User: The target is flagellar assembly factor FliW 1 from Wolinella succinogenes.

Target sequence: MVYELKSPLLGFEEIKEFDLVEVDEMFAKIKAINNPSIEITLANPYALREYSFDIPAYIQALLDINAQSKVRVFCTVVIQNPIDESRVNFLAPLIFNDDNQTAAQIALSIKDYPDFSVADKIKNYVKE

Starting nanobody, numbered sequentially along the chain: DVQLQESGGGLVQAGGSLRLSCAASGSLLLMLLLGWWRQAPGKEREFVARIVLLKYIKLADSVKGRFTISIDSAENTLALQMNRLKPEDTAVYYCFAFDTSEYWGQGTQVTVSS

Predicted structure:
């Protein structure tokens, strides 16, 4: 499903639209529409850990979010070698409004969310 | 670009065993997720088994205790050992790998006769 990005994606400010694809319960990806060579791996934070945050009012306005909105949340993943060193950024969630196909990335403050990290190892949260 | 090729499918009597193998043209050790999905005629493709980060295994409830997923790093293959096969296991089995891209095999038919 193609989404319009209403705020800059950190490190990829030129992306305006992307295709979101869920892979399984834990992983998803986005592929930039105007540059198909750019793909970004996402993780479902709710599959990894206890995770919640308040959506800022300006993001709610940007995405036209209300009480009836169908919203999905993913966090960016940086793939590493070896693969078990791969990291997830819990402080910068991507919010997707499925009612109007808009999205934005939020910058959460570590002061408000001291248990979140910008580069936390995925293996810390995946259980046998 | 990674190419996946399944082998080991075939016809087997109920209660029997099969071992599926998936060979890859690129290193499976660089994948976030490796797994097997299956599709029976007239049904949607369904999850069977996967490994995350080369270690963390999940199996579908319908195959727990009967199927085992593993990686042979020396041979660069993903395997699915299927024991105590049932007619309900009859499907095309697909190897799957994910890094940032998705890679699917062409599928191998497994048929379990009663």

Expert: Every structure and outcome here is predicted, and none rests on measurement.

User: What happens to binding with methionine in place of the binder's Phe98?

Expert: Predicted binding is roughly unchanged. In CDR3, Phe98 rests against the target's Val23, Phe27, Lys29 and Thr41, and methionine keeps all but Thr41. Nearby, binder Glu102 switches its salt bridge from target Lys29 to Lys31, Thr100 gains a backbone hydrogen bond to target Lys29, and Ser101 loses its bond to target Glu39. These shifts may cancel out. The starting design remains the template.

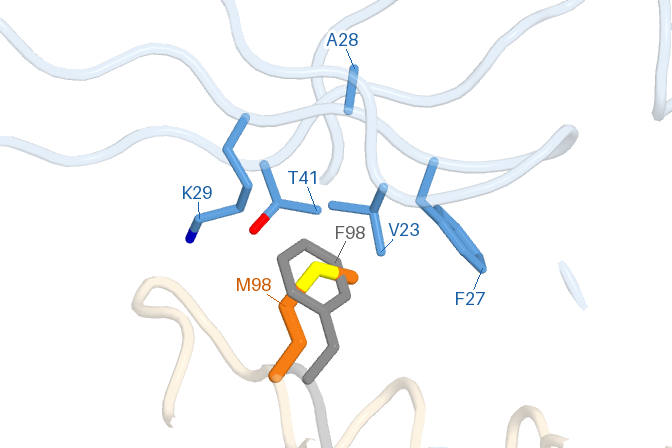
Methionine in place of Phe98, with the old side chain gray, the new one orange, and target Val23, Phe27, Lys29 and Thr41 blue. Throughout, dashed lines are the polar contacts of just the one model drawn; some don't hold up in repeat predictions, and the text doesn't count them.

User: Weaker or stronger: the binder with lysine in place of Arg50?

Expert: Much weaker, by prediction. Arg50, in CDR2, only grazes the target's Asp24, Glu25 and Met26, yet the lysine design has no reliable bound pose. The positive charge is preserved, and such light contacts don't explain the drop. The template keeps arginine.

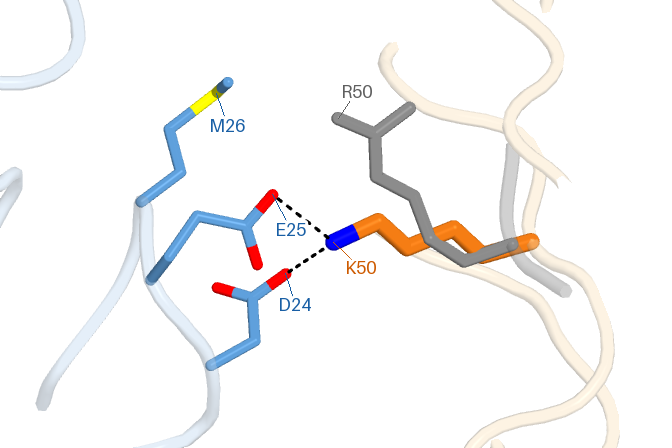
Lysine in place of Arg50, near target Asp24, Glu25 and Met26.

User: What is the expected outcome of methionine in place of Leu30?

Expert: Likely comparable to the template. Both side chains lie against the target's loop residue Asn81, so this CDR1 position seems to accept either nonpolar shape. Leucine stays.

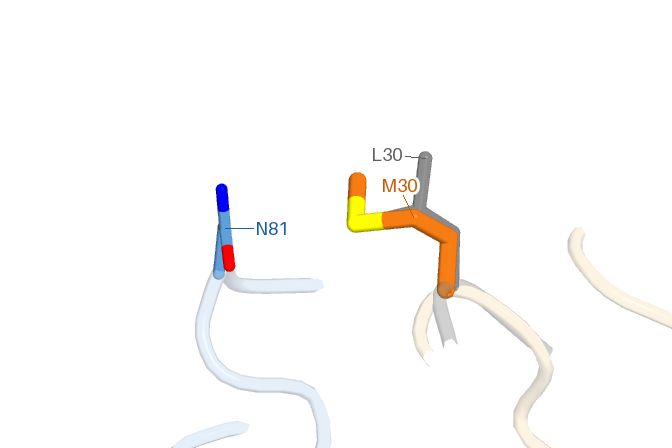
Methionine in place of Leu30, beside target Asn81.

User: Does phenylalanine in place of Tyr56 make the design bind more or less avidly?

Expert: About equally avidly, in the model. This CDR2 ring meets the target's Val126 and Glu128 either way, and phenylalanine also reaches Lys123. The tyrosine hydroxyl apparently contributes little, but the template is unchanged.

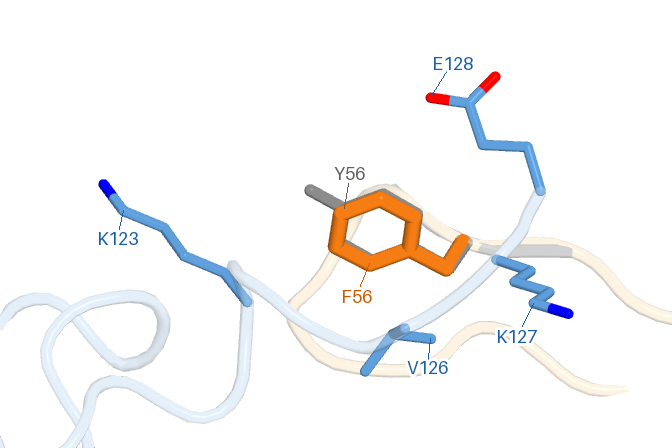
Phenylalanine in place of Tyr56, with target Lys123, Val126 and Glu128.

User: Would phenylalanine in place of Leu32 make the binder better?

Expert: Probably not; it is predicted to be far worse. Leu32, in CDR1, nestles among the target's hydrophobic Phe27, Ile79 and Ile83. With phenylalanine, the binder cannot be placed with confidence. The larger, rigid ring may not fit the space leucine fills, so leucine is retained.

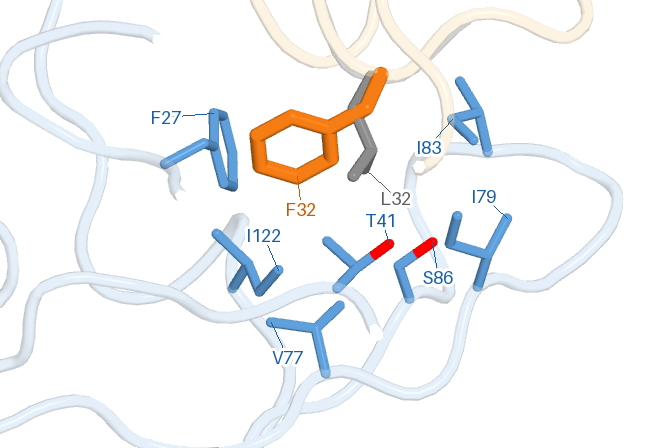
Phenylalanine in place of Leu32, laid onto the earlier design's pose, among target Phe27, Ile79 and Ile83.

User: I only have budget for designs that improve binding. Does phenylalanine in place of Leu53 qualify?

Expert: It doesn't; predicted binding falls sharply. From CDR2, Leu53 touches the target's Ile83, Asp84, Ile122 and Lys123, a largely helical patch. The replacement yields no trustworthy complex, perhaps because the ring crowds that patch. Leu53 stays.

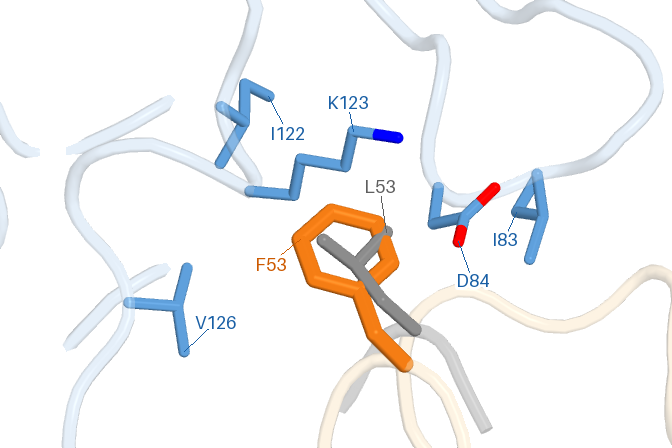
Phenylalanine in place of Leu53, with target Ile83, Asp84, Ile122 and Lys123.

User: What happens if we go with glycine in place of Asp99?

Expert: Predicted binding improves. This CDR3 residue hydrogen-bonds to the target's strand residue Thr41 through the backbone, and glycine preserves that bond. No new contact explains the gain, though shedding a charged side chain near the target's nonpolar Ile79, or freeing the backbone, could help. The Gly99 design becomes the template.

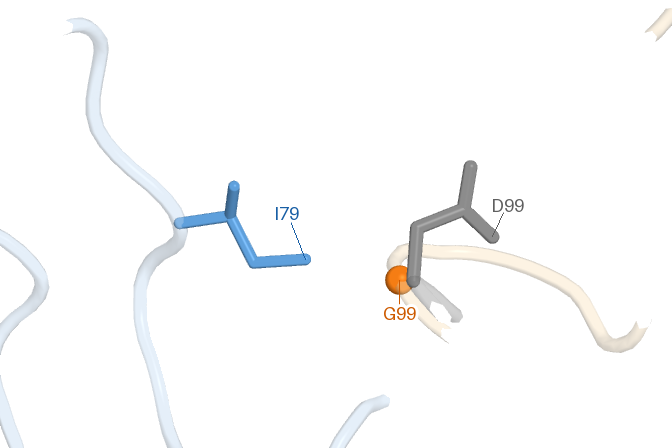
Glycine in place of Asp99, near target Ile79.

User: Weaker or stronger with alanine in place of Thr100?

Expert: Neither, according to the prediction. In the new template, this CDR3 threonine only brushes the target's Glu39, Thr41 and Ile79, as does alanine. There seems to be little to lose by trimming it, and Thr100 is kept.

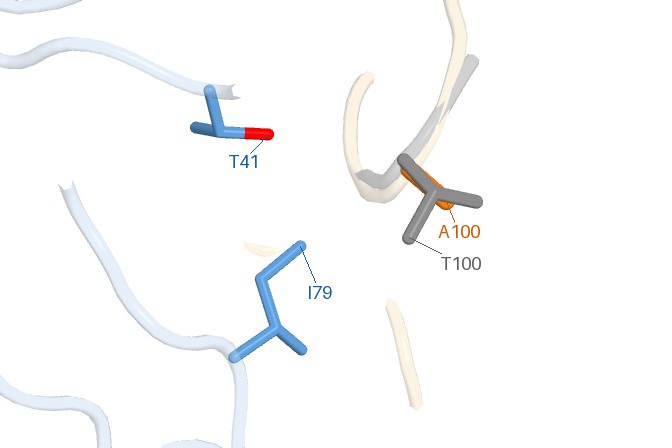
Alanine in place of Thr100, near target Thr41 and Ile79.

User: Give me the expected outcome of lysine in place of Ser101.

Expert: Likely on a par with the template. Ser101, in CDR3, hydrogen-bonds to the target's Glu39. Lysine leans against that glutamate without forming a salt bridge, while binder Glu102 picks up contact with target Val23. The trade appears even, and serine stays.

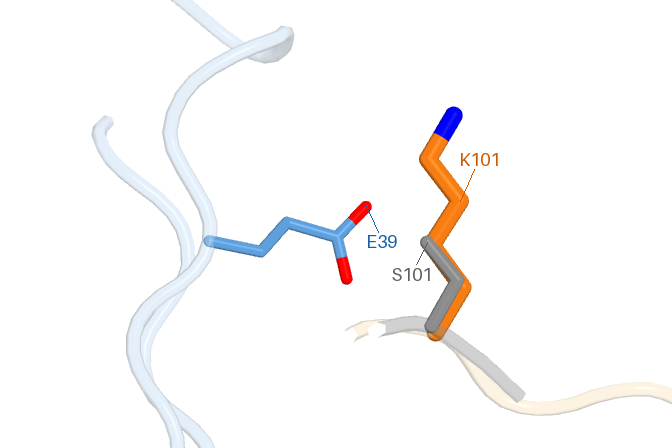
Lysine in place of Ser101, beside target Glu39.

User: Is binding more or less avid with lysine in place of Leu30?

Expert: Equally avid, as modelled. Lysine gives up leucine's contact with the target's Asn81 and just skims Ile83. Together with the methionine result, this suggests that position 30 carries little of the interface. The template keeps leucine.

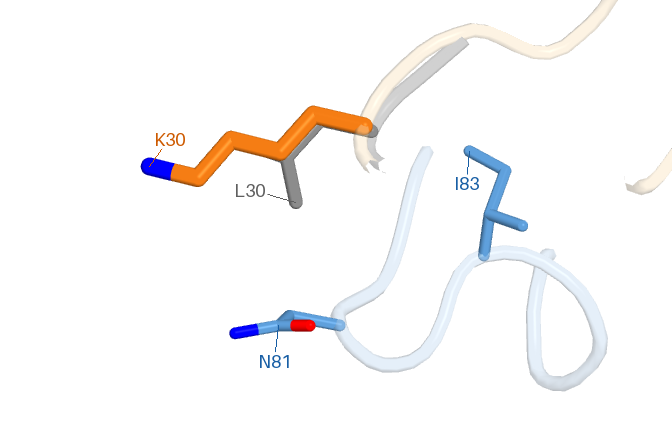
Lysine in place of Leu30, with target Asn81 and Ile83.

User: Would asparagine in place of Leu33 give a better binder?

Expert: Probably not; the prediction is much worse. Leu33, in CDR1, sits against the target's Asp24 and Phe27, whereas the asparagine design finds no dependable pose. A polar amide is presumably a poor substitute for leucine against an aromatic ring. Leu33 remains.

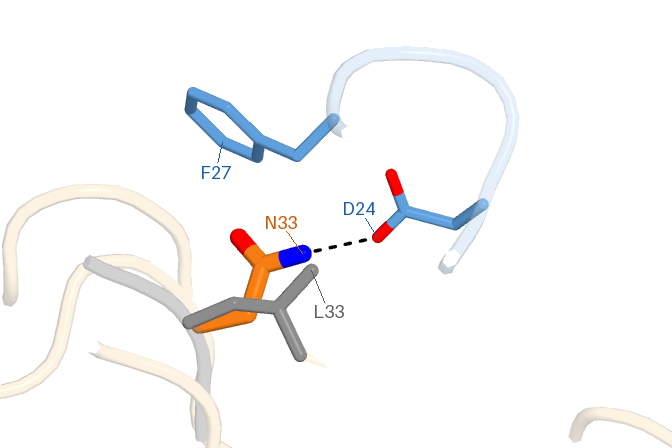
Asparagine in place of Leu33, with target Asp24 and Phe27.

User: On the Gly99 template, does phenylalanine in place of Leu53 earn a place in my budget?

Expert: It doesn't; expected binding again drops steeply. Leucine here contacts the target's Ile83, Ile122 and Lys123, and the aromatic version leaves the pose uncertain. The same result on both templates strengthens the inference that the ring fits poorly, so leucine stays.

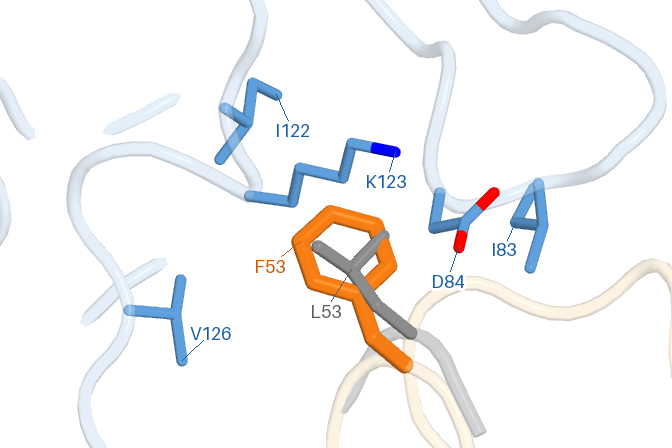
Phenylalanine in place of Leu53 on the Gly99 template, with target Ile83, Ile122 and Lys123.

User: And what happens on this template with lysine in place of Arg50?

Expert: Binding is predicted to improve. Arg50 now forms a salt bridge with the target's Glu25. Lysine bridges both Asp24 and Glu25, although binder Lys58 loses its own bridge to Glu25. Engaging more of this acidic loop may help, but the same replacement fares far worse with Asp99 present. Its benefit therefore seems to depend on context, for reasons the contacts leave unclear. Lys50 joins Gly99 in the template.

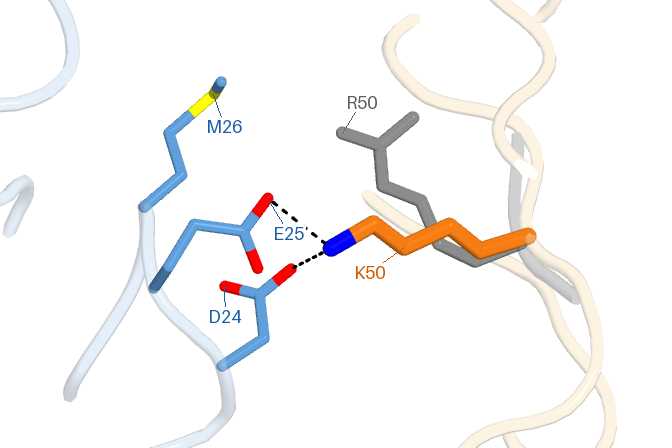
Lysine in place of Arg50 on the Gly99 template, with target Asp24, Glu25 and Met26.

User: Weaker or stronger with leucine in place of Gly99?

Expert: Far weaker, in the prediction. The backbone bond to the target's Thr41 survives, and leucine adds contact with Ile79. Elsewhere, binder Leu53 gains target Asp84 while binder Leu30 loses target Asn81, hinting at a shifted fit. Since glycine outdoes both aspartate and leucine, this spot may need flexibility or have little room for a side chain. Glycine is retained.

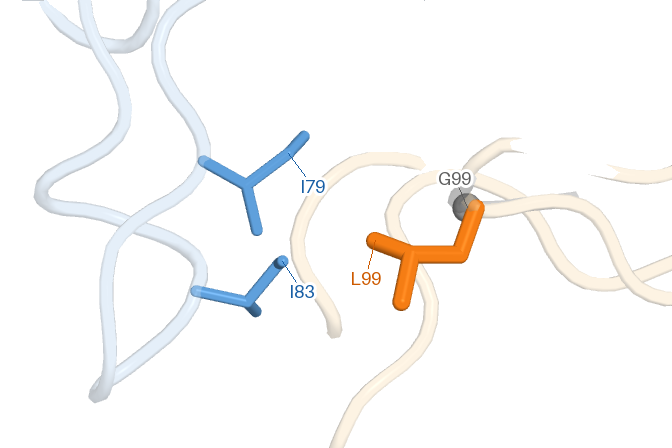
Leucine in place of Gly99, near target Ile79 and Ile83.

User: What is the expected outcome of tyrosine in place of Val52?

Expert: Likely improved relative to the template. Val52, in CDR2, touches the target's Phe27 and Val126. Tyrosine keeps those contacts, extends to Met26 and Asp24, and hydrogen-bonds to Asp24. Binder Leu53 loses target Ile83 and binder Tyr56 loses target Glu128, but the wider coverage and new bond plausibly outweigh that. Tyr52 is carried forward.

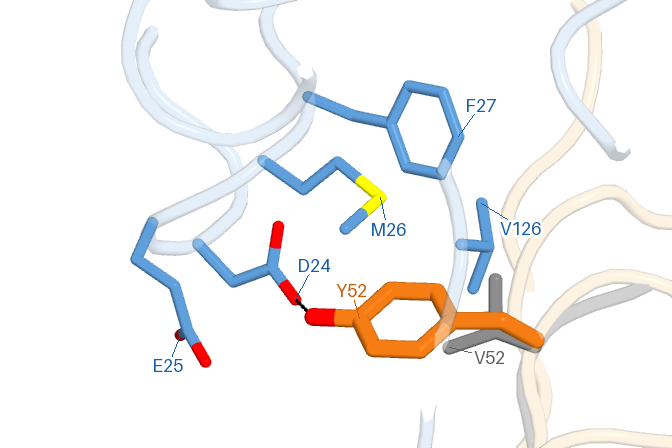
Tyrosine in place of Val52, with target Asp24, Met26, Phe27 and Val126.

User: Which design is best overall, and what does this target want?

Expert: The best combines Lys50, Tyr52 and Gly99. It is predicted to bind far better than the start, with a confidently modelled interface.

Final sequence: DVQLQESGGGLVQAGGSLRLSCAASGSLLLMLLLGWWRQAPGKEREFVAKIYLLKYIKLADSVKGRFTISIDSAENTLALQMNRLKPEDTAVYYCFAFGTSEYWGQGTQVTVSS

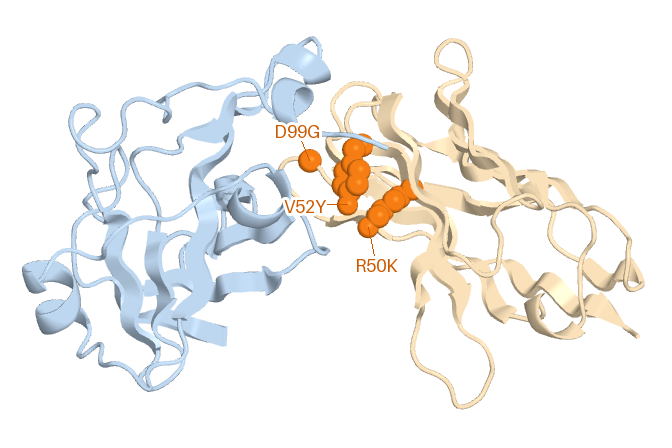
The whole final complex, with the target pale blue, the binder pale orange, and the changed side chains Lys50, Tyr52 and Gly99 as orange spheres.

The predictions favor a hydrophobic center with polar contacts around it. On the binder, they favor leucine at 32 against target Phe27, Ile79 and Ile83, at 33 beside target Asp24, and at 53 against target Ile122 and Lys123. Position 98 takes phenylalanine or methionine over target Val23 and Phe27.

The target's acidic Asp24 and Glu25 loop suits lysine at binder position 50, though that gain appears only with Gly99 present. Tyrosine at 52 offers both a ring for nonpolar contact and a hydrogen bond to target Asp24. Glycine is preferred at 99, where the backbone bonds to target Thr41.

Binder positions 30, 56, 100 and 101 tolerate the replacements tried, without gain. The predictions argue against phenylalanine at 32 or 53, polar asparagine at 33, and a side chain as bulky as leucine at 99.